# Substitutions in a nanobody against a type VI secretion system protein

The target is a type VI secretion system domain-containing protein from Pseudomonas viridiflava.

Target sequence: TPFADPATRAWVAASVMPHLQTNSAPRKVEVADTQPAWEVALEAALPILRKDGLKAAVQLLKQGLQKAQGGRARFFWQFALARLCFVAKKYELAKAQLETLDQTLQESGLHAWEPDLALGVLHLLHSCCELLPQNHVVRERKEEIYRRLCHLGLEVVLE

Starting nanobody, numbered sequentially along the chain: QVQLQESGGGLVQAGGSLRLSCAKSGRSVNIYKMGWFRQAPGKEREFVAAIRLLSGSTNYADSVKGRFTILRDKGMNTAYLQMNSLEPEDTAVYYCAASLDGDLLGGDDTFWGQGTQVTVSS

Predicted complex (target, then binder):
């Protein structure tokens, strides 16, 4: 049977990007050579973004999101979409998506169990706030996020 | 503004090991991927290794596979390059790169360090 997800395999195969080879070197320490499907898709979407624009690139990721199973998988696909918007310099759009993801983190308690994920979302959200036109609301939100980053960063460093 | 600072370079005999570090300085920065490139005198800069900070997935140049290992810390602020079984052909200036979008060779969203010299003697 296909290992994790036949839809993910088919979706990756539909990408025109070069073959990110599954590293088959035995017993190397690079267990992480198996890229998650959302990451393969995000990287494949970058040339589409540059050539055909954001709408076309987003379709590639939305197809994967549609097939994602489970809240954690869907979260990662949504985060990839937010990052694609950020790369496209659509910072208000990316921020809106990241605010929803941040709310999900807080409501689920996931930030306590997945600190790397929480750091990733908050870092990108902070970057959006830095790149948007500055006003009182954006500046206040940026400072709030920074305080949360410092808290999470301290916990990770102290472990 | 992102600044990257490499450390850990130096002189080592063939067969030896070095560990390079690349630390990000500054406030919060959204880094997607970090990597290492190198440039020997008279040659073009070439890719060595990269790691995606969230997933931990890696890529290596064929010439260093099995000898070099790229690592990241949990804070997403530091990448390391463990270089084992060094050969004289590994002599180069090693540059750390960081990318907001995963394209370490692409333009505006890539940050570079100043480089650190690695010299492998016979």
């Amino acid at each position: 049977t296909p290992f994790a997800d036949p839809a993910t395999r088919a979706w990756v195969a539909a990408s025109v990007m070069p073959h990110l080879q599954t590293n088959s070197a035995p017993r190397k320490v690079e267990v992480a050579d198996t890229q998650p499907a959302w990451e393969v898709a995000l990287e494949a979407a970058l040339p589409i973004l540059r050539k055909d624009g954001l709408k076309a690139a987003v379709q590639l990721l939305k197809q994967g999101l549609q097939k994602a199973q489970g809240g954690r998988a869907r979260f990662f696909w949504q985060f990839a979409l937010a990052r694609l918007c950020f790369v496209a310099k659509k910072y208000e759009l990316a921020k809106a998506q990241l605010e929803t993801l941040d709310q999900t983190l807080q409501e689920s308690g996931l930030h306590a169990w997945e600190p790397d994920l929480a750091l990733g979302v908050l870092h990108l959200l902070h970057s959006c706030c830095e790149l948007l036109p500055q006003n009182h609301v954006v500046r206040e939100r940026k400072e709030e996020i920074y305080r949360r980053l410092c808290h999470l960063g301290l916990e990770v460093v102290l472990e | 503004q992102v600044q990257l600072q490499e450390s850990g370079g130096g002189l080592v005999q063939a067969g030896g090991s070095l560990r390079l570090s690349c630390a990000k300085s500054g406030r919060s920065v959204n880094i997607y991927k970090m990597g290492w490139f190198r440039q020997a005198p008279g040659k073009e800069r070439e890719f060595v290794a990269a790691i995606r900070l969230l997933s931990g997935s890696t890529n290596y140049a064929d010439s260093v596979k099995g000898r070099f290992t790229i690592l990241r810390d949990k804070g997403m602020n530091t990448a390391y390059l463990q270089m084992n079984s060094l050969e004289p052909e590994d002599t180069a200036v090693y540059y750390c790169a960081a990318s907001l979008d995963g394209d370490l060779l692409g333009g505006d969203d890539t940050f570079w360090g100043q480089g650190t010299q690695v010299t492998v003697s016979s």

Every structure and binding outcome here is computed, and none comes from measurement.

1. The first candidate carries Lys33Asn and Asp103Val, and predicted binding is much weaker than for the starting design. Binder Asp103, in CDR3, originally forms a salt bridge with target Arg50, while binder Lys33, in CDR1, grazes target Glu43. Each substitution removes a charge that faces its opposite, which may be why no reliable complex emerges. The starting design remains the current lead.

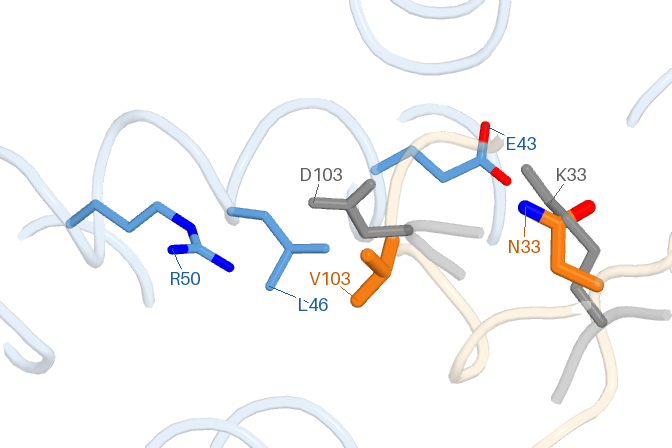
Asp103Val and Lys33Asn beside target Glu43, Leu46 and Arg50, with old side chains in gray, new ones in orange and target residues in blue. These views use one predicted model apiece and draw its polar contacts as dashes; the discussion ignores those that don't recur across predictions.

2. Tyr32Gly with Asp101Trp is predicted to weaken binding greatly. In the current lead, binder Tyr32 lies against target Glu39, Leu42, Glu43 and Arg83 and hydrogen-bonds to Glu43, while binder Asp101 rests on target Val87. Glycine offers neither ring nor hydroxyl, and tryptophan may be too bulky for its site. The candidate cannot be placed with confidence, so its own contacts are unknown.

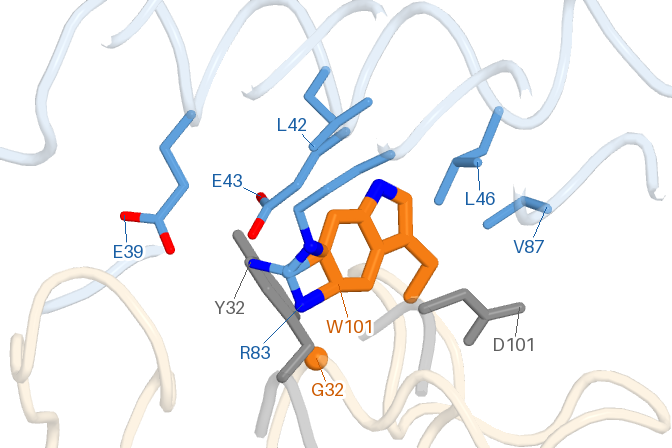
Asp101Trp and Tyr32Gly with target Glu39, Leu42, Glu43, Arg83 and Val87.

3. With Arg27Gln and Arg52Asn, predicted binding is far weaker. Binder Arg52, in CDR2, forms salt bridges with target Glu39 and Glu43, whereas the shorter, neutral asparagine reaches only Glu39, through packing and a hydrogen bond. The nanobody shifts, and its Tyr32 loses the hydrogen bond to target Glu43. Binder position 27 is peripheral before and after, so the lost salt bridges are the likelier cause.

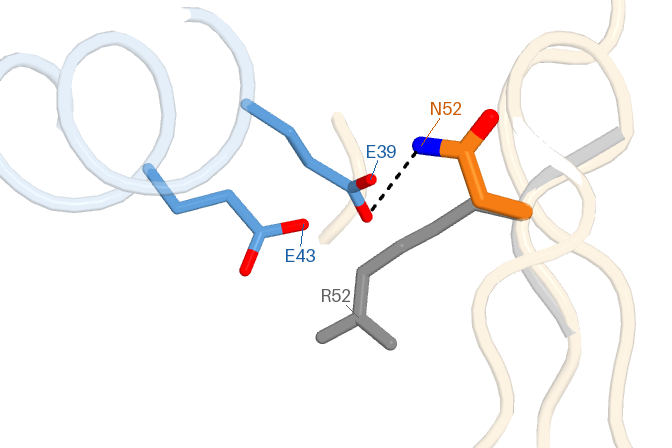
Arg52Asn beside target Glu39 and Glu43, with the earlier binder superposed on the new pose.

4. Asn30Tyr and Ser57Trp leave predicted binding about the same and are not kept. Binder Tyr30 gives up the asparagine's hydrogen bond to target Arg83, but packs against Phe79, Arg83 and Gly120 as well as His123 and Leu124, and adds a backbone hydrogen bond to Ser127. Binder Trp57 trades a hydrogen bond to target Glu39 for wider contact along Asp33 to Gln35. The nanobody moves, and its Arg52 loses the salt bridge to target Glu39. Added packing may roughly offset the lost polar interactions.

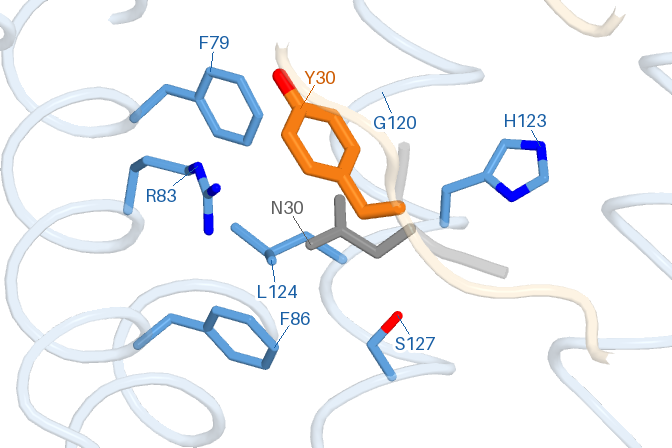
Asn30Tyr among target Phe79, Arg83, Gly120, His123, Leu124 and Ser127.

5. Combining Leu54Asn with Asp101Glu makes predicted binding much weaker, with no dependable model of the complex. In the current lead, binder Leu54 occupies a hydrophobic patch formed by target Trp38, Phe76, Phe79 and Leu117. Asparagine is similar in size, but burying its amide there would probably be costly. The change at binder position 101, beside target Val87, is chemically milder, though its share cannot be separated.

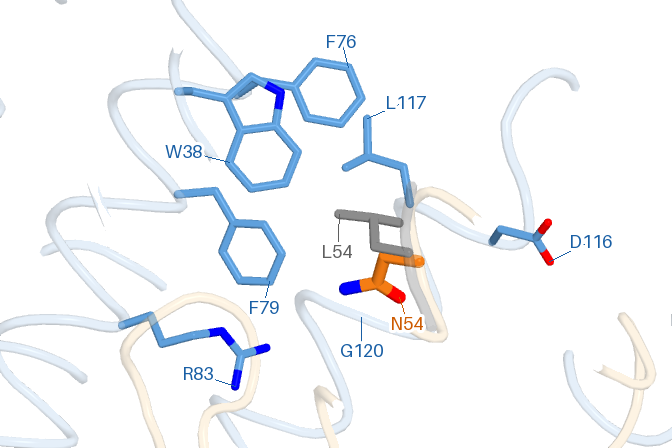
Leu54Asn, placed on the earlier pose, with target Trp38, Phe76, Phe79 and Leu117.

6. Ser55Ala and Leu100Phe are predicted to weaken binding sharply, leaving the nanobody's position uncertain. Binder Ser55 touches target Pro36 and hydrogen-bonds to Glu39, for which alanine lacks the hydroxyl. Binder Leu100 makes a backbone hydrogen bond to target Arg83. Phenylalanine could in principle keep that bond, so any harm it does probably comes from its size or shape.

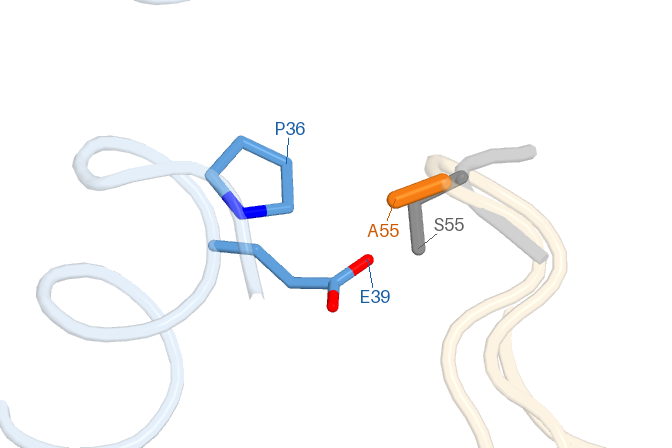
Ser55Ala, placed on the earlier pose, next to target Pro36 and Glu39.

7. For Tyr32Leu with Leu100Val, predicted binding is again far weaker, and no convincing complex forms. Leucine at binder position 32 is hydrophobic but cannot reproduce the tyrosine's flat ring or its hydrogen bond to target Glu43. Valine branches close to the backbone and might disturb the bond from binder position 100 to target Arg83. Either effect could contribute.

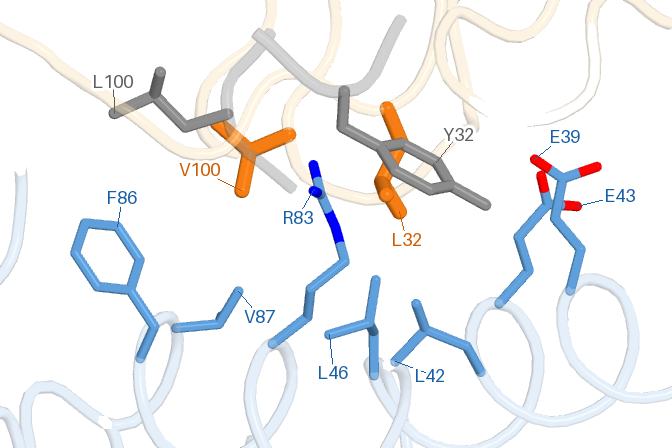
Tyr32Leu and Leu100Val with target Glu39, Leu42, Glu43, Arg83 and Val87.

8. Arg27Leu and Val29Ile, both in CDR1, are predicted to strengthen binding. Binder Val29 only brushes target Ser127, whereas isoleucine, one carbon larger, packs against Ser127 and Leu131, plausibly filling space along that helix. Binder Leu27 stays at the margin, near target Glu130. As the pose adjusts, binder Asn30 gains a hydrogen bond to target His123 and a backbone one to Ser127, and binder Asp101 reaches target Leu46. This candidate becomes the current lead.

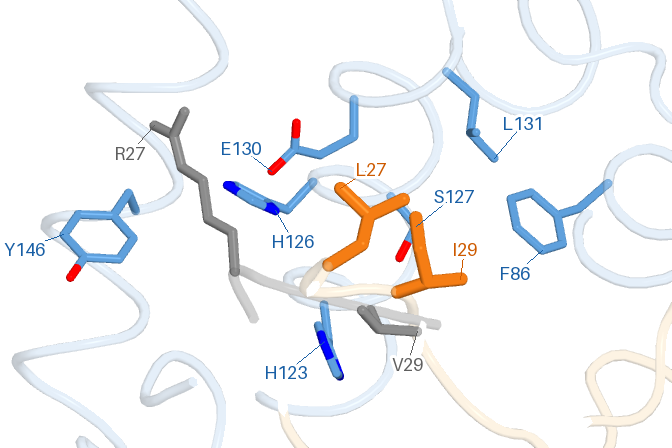
Val29Ile and Arg27Leu near target His126, Ser127, Glu130, Leu131 and Tyr146.

9. Leu27Arg, a reversion, comes with Asp109Asn, and predicted binding is stronger. The restored binder Arg27 lightly touches target Glu130 and Leu131 in a shifted pose. In CDR3, binder Asn109 loses the aspartate's salt bridge with target Lys89 and only skims Val87 and Lys89. These contacts do not explain the gain. Both substitutions pass into the current lead, alongside Ile29.

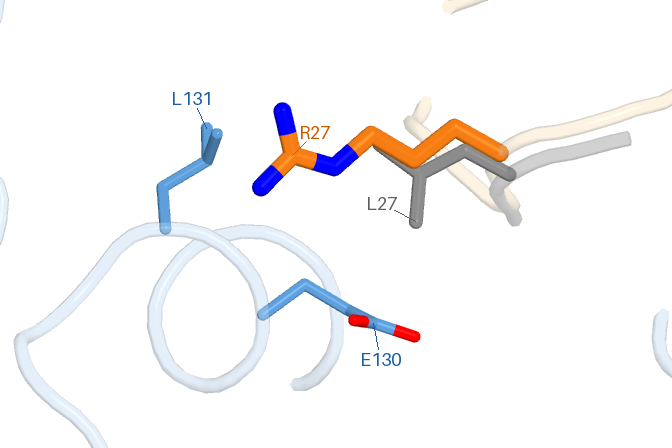
Leu27Arg beside target Glu130 and Leu131.

10. Gly56Leu with Gly102Ser is predicted to weaken binding. Neither new side chain makes much contact: binder position 56 stays near target Val31, and position 102 drifts from target Leu46 toward Phe86 and Val87. The nanobody gains contacts with target Asp116, including a salt bridge from its own Arg72, but binder Ile29 leaves target Leu131 and binder Lys33 loses a salt bridge with target Glu43. Replacing flexible glycines may reshape the loops.

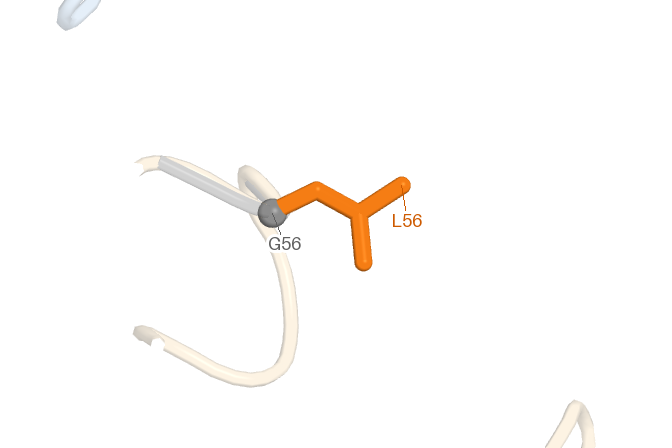
Gly56Leu, with the earlier binder superposed on the new pose and no target residue near enough to draw.

11. When Ile29Phe accompanies Arg52Tyr, predicted binding is weaker. Binder Phe29 lies against target His123 instead of Ser127 and Leu131, and its neighbor Asn30 loses its hydrogen bonds to target His123 and Ser127. Binder Tyr52 still packs against target Gln35 and Glu39 and hydrogen-bonds to Glu43, but cannot form salt bridges. Both a displaced CDR1 and the missing charge may matter.

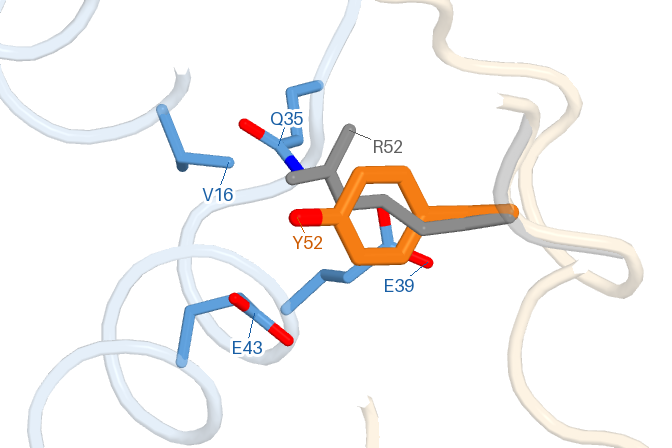
Arg52Tyr with target Gln35, Glu39 and Glu43, the earlier binder superposed on the new pose.

12. Gly102Asp and Asn109His, both in CDR3, make predicted binding much weaker. Binder His109 gains packing against target Phe86 and a hydrogen bond to Tyr91, while binder Asp102, like the glycine, hardly meets target Leu46. The pose changes, however, separating binder Ile29 from target Leu131 and binder Asp101 from target Leu46, and breaking the backbone bond from binder Asn30 to target Ser127. The new contacts seem to come at the expense of more useful ones.

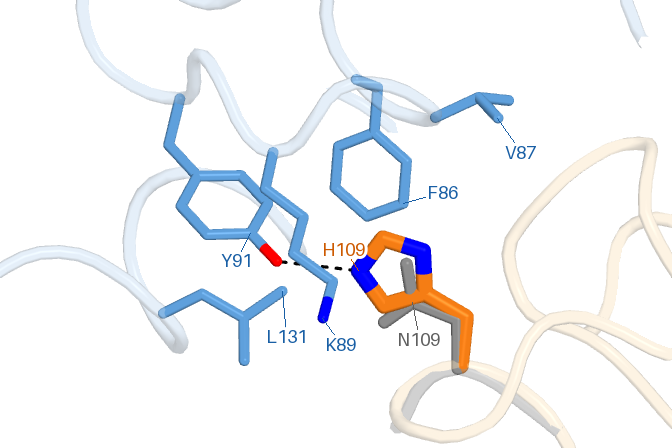
Asn109His with target Phe86, Val87, Lys89 and Tyr91, the earlier binder superposed on the new pose.

13. Arg52Tyr, now paired with Leu100Gly, is predicted to weaken binding severely, and no trustworthy pose results. Tyrosine again removes the charge facing target Glu39 and Glu43. Binder Leu100 has only slight contact with target Arg83 and Val87 in the current lead, so if glycine adds to the damage, it may do so by loosening CDR3.

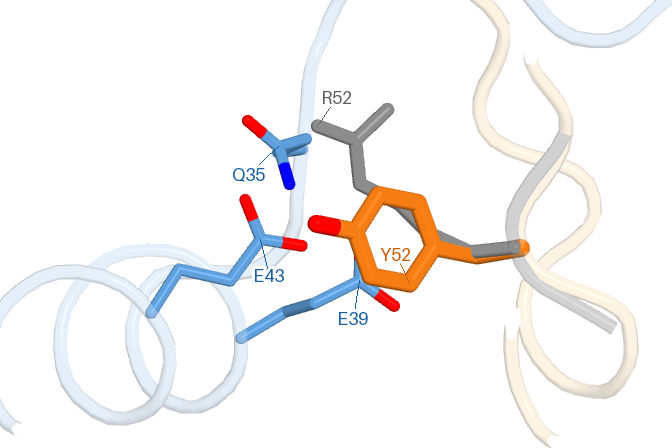
Arg52Tyr, placed on the earlier pose, beside target Gln35, Glu39 and Glu43.

14. With Asn30Asp and Arg52Lys, predicted binding is far weaker. Binder Asp30 keeps its packing and forms a salt bridge with target Arg83, but no longer hydrogen-bonds to His123. Binder Lys52 retains the salt bridge to target Glu43 while losing the one to Glu39 and the contact with Gln35. Arginine's broad guanidinium group may span the glutamates as lysine cannot, and partly burying a charge at binder position 30 may also carry a cost.

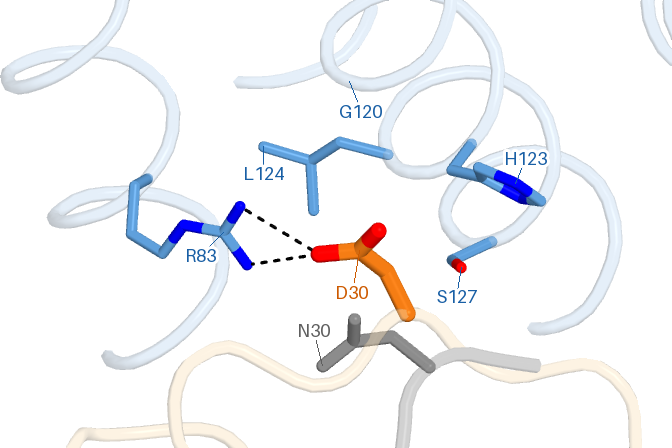
Asn30Asp among target Arg83, His123, Leu124 and Ser127.

15. Ser28Arg and Arg52Asn together are predicted to weaken binding greatly. Binder Ser28 sits loosely by target His123, His126, Ser127 and Glu130, and the longer arginine extends to target Glu159. Binder Asn52, as in candidate 3, hydrogen-bonds to target Glu39 in place of the arginine's salt bridges. The similar result with a different partner substitution points toward position 52 as the cause.

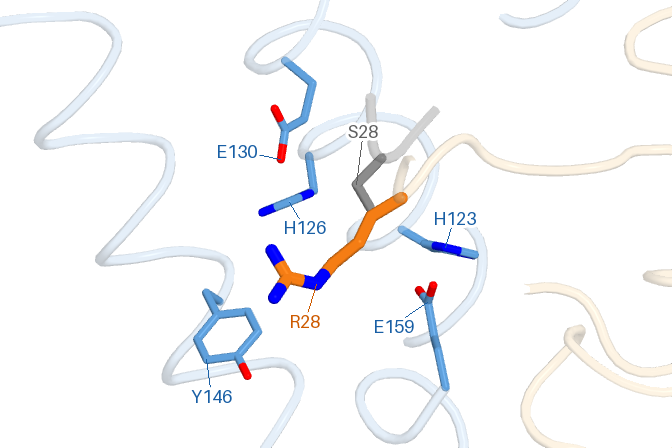
Ser28Arg with target His123, His126, Glu130 and Glu159.

16. Asn30Ser with Leu104Phe is predicted to strengthen binding. Binder Ser30 keeps the packing against target His123 and Leu124 and the bonds to Arg83 and Ser127, dropping the hydrogen bond to His123 but adding a backbone one to Arg83. The smaller residue may let the loop settle closer. Binder Met76 gains contact with target Asp116 and binder Leu100 regains its backbone bond to target Arg83, while binder Tyr32 leaves that arginine and binder Lys33 loses its salt bridge. Binder position 104 has no consistent target contact in either form, though an indirect effect is possible. Both substitutions enter the current lead.

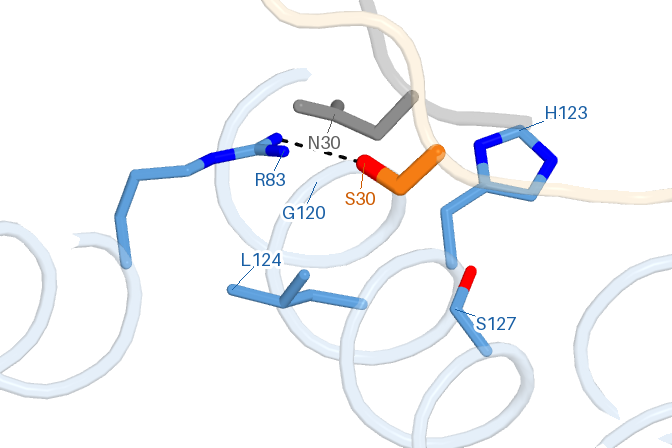
Asn30Ser among target Arg83, His123, Leu124 and Ser127.

17. Arg52Tyr and Asp101Glu make predicted binding weaker. Binder Glu101 stays against target Leu46 and Val87 and is long enough to add a salt bridge with Arg50. Binder Tyr52 hydrogen-bonds to target Gln35 and Glu43, but the arginine's salt bridges are gone, and binder Tyr32 loses its packing against target Glu43. The new ion pair apparently does not make up for these losses.

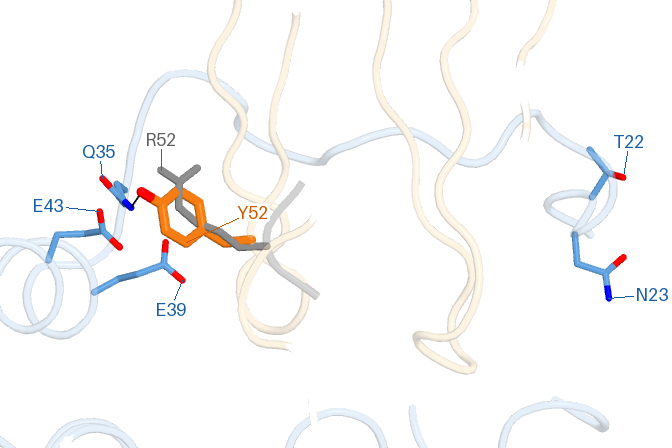
Arg52Tyr beside target Gln35, Glu39 and Glu43.

The best design overall is candidate 16, whose predicted binding is far stronger than that of the starting nanobody and whose interface is modelled with confidence. It differs from the start by Val29Ile, Asn30Ser, Leu104Phe and Asp109Asn.

Final sequence: QVQLQESGGGLVQAGGSLRLSCAKSGRSISIYKMGWFRQAPGKEREFVAAIRLLSGSTNYADSVKGRFTILRDKGMNTAYLQMNSLEPEDTAVYYCAASLDGDFLGGDNTFWGQGTQVTVSS

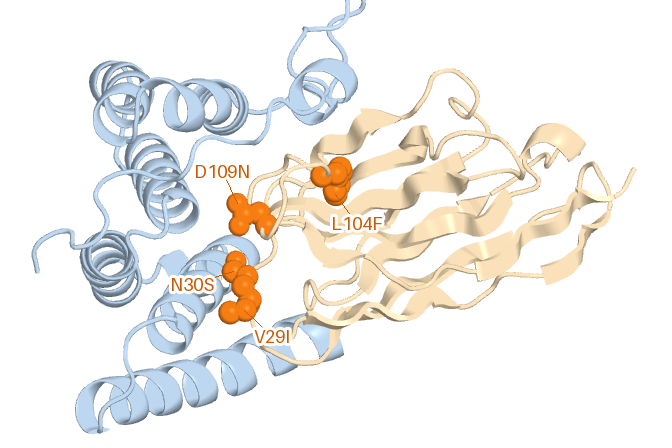
The whole final complex, with the target in pale blue, the binder in pale orange and side chains that differ from the start as orange spheres.

The predictions favor a binder that meets target Glu39 and Glu43 with arginine at position 52, supported by hydrogen bonds from its Tyr32, Ser55 and Ser57. They also favor a hydrophobic binder Leu54 in the patch of target Trp38, Phe76, Phe79 and Leu117, and an acidic binder Asp103 opposite target Arg50. In CDR1, the preferred arrangement is an aliphatic Ile29 against target Ser127 and Leu131, followed by a small, neutral Ser30 bonded to target Arg83 and Ser127. In CDR3, Leu100 makes a backbone bond to target Arg83 and Asp101 rests on target Leu46 and Val87, while the roles of binder Phe104 and Asn109 remain unexplained.

Because the substitutions come in pairs, these preferences are inferences. Even so, predicted binding is weaker in every candidate that replaces binder Arg52, even with lysine, and in every one that replaces Tyr32 or Leu100. The predictions also argue against a polar residue at binder position 54, against replacing its loop glycines 56 and 102, and against gaining a local contact at the price of drawing CDR1 away from target Ser127 and Leu131.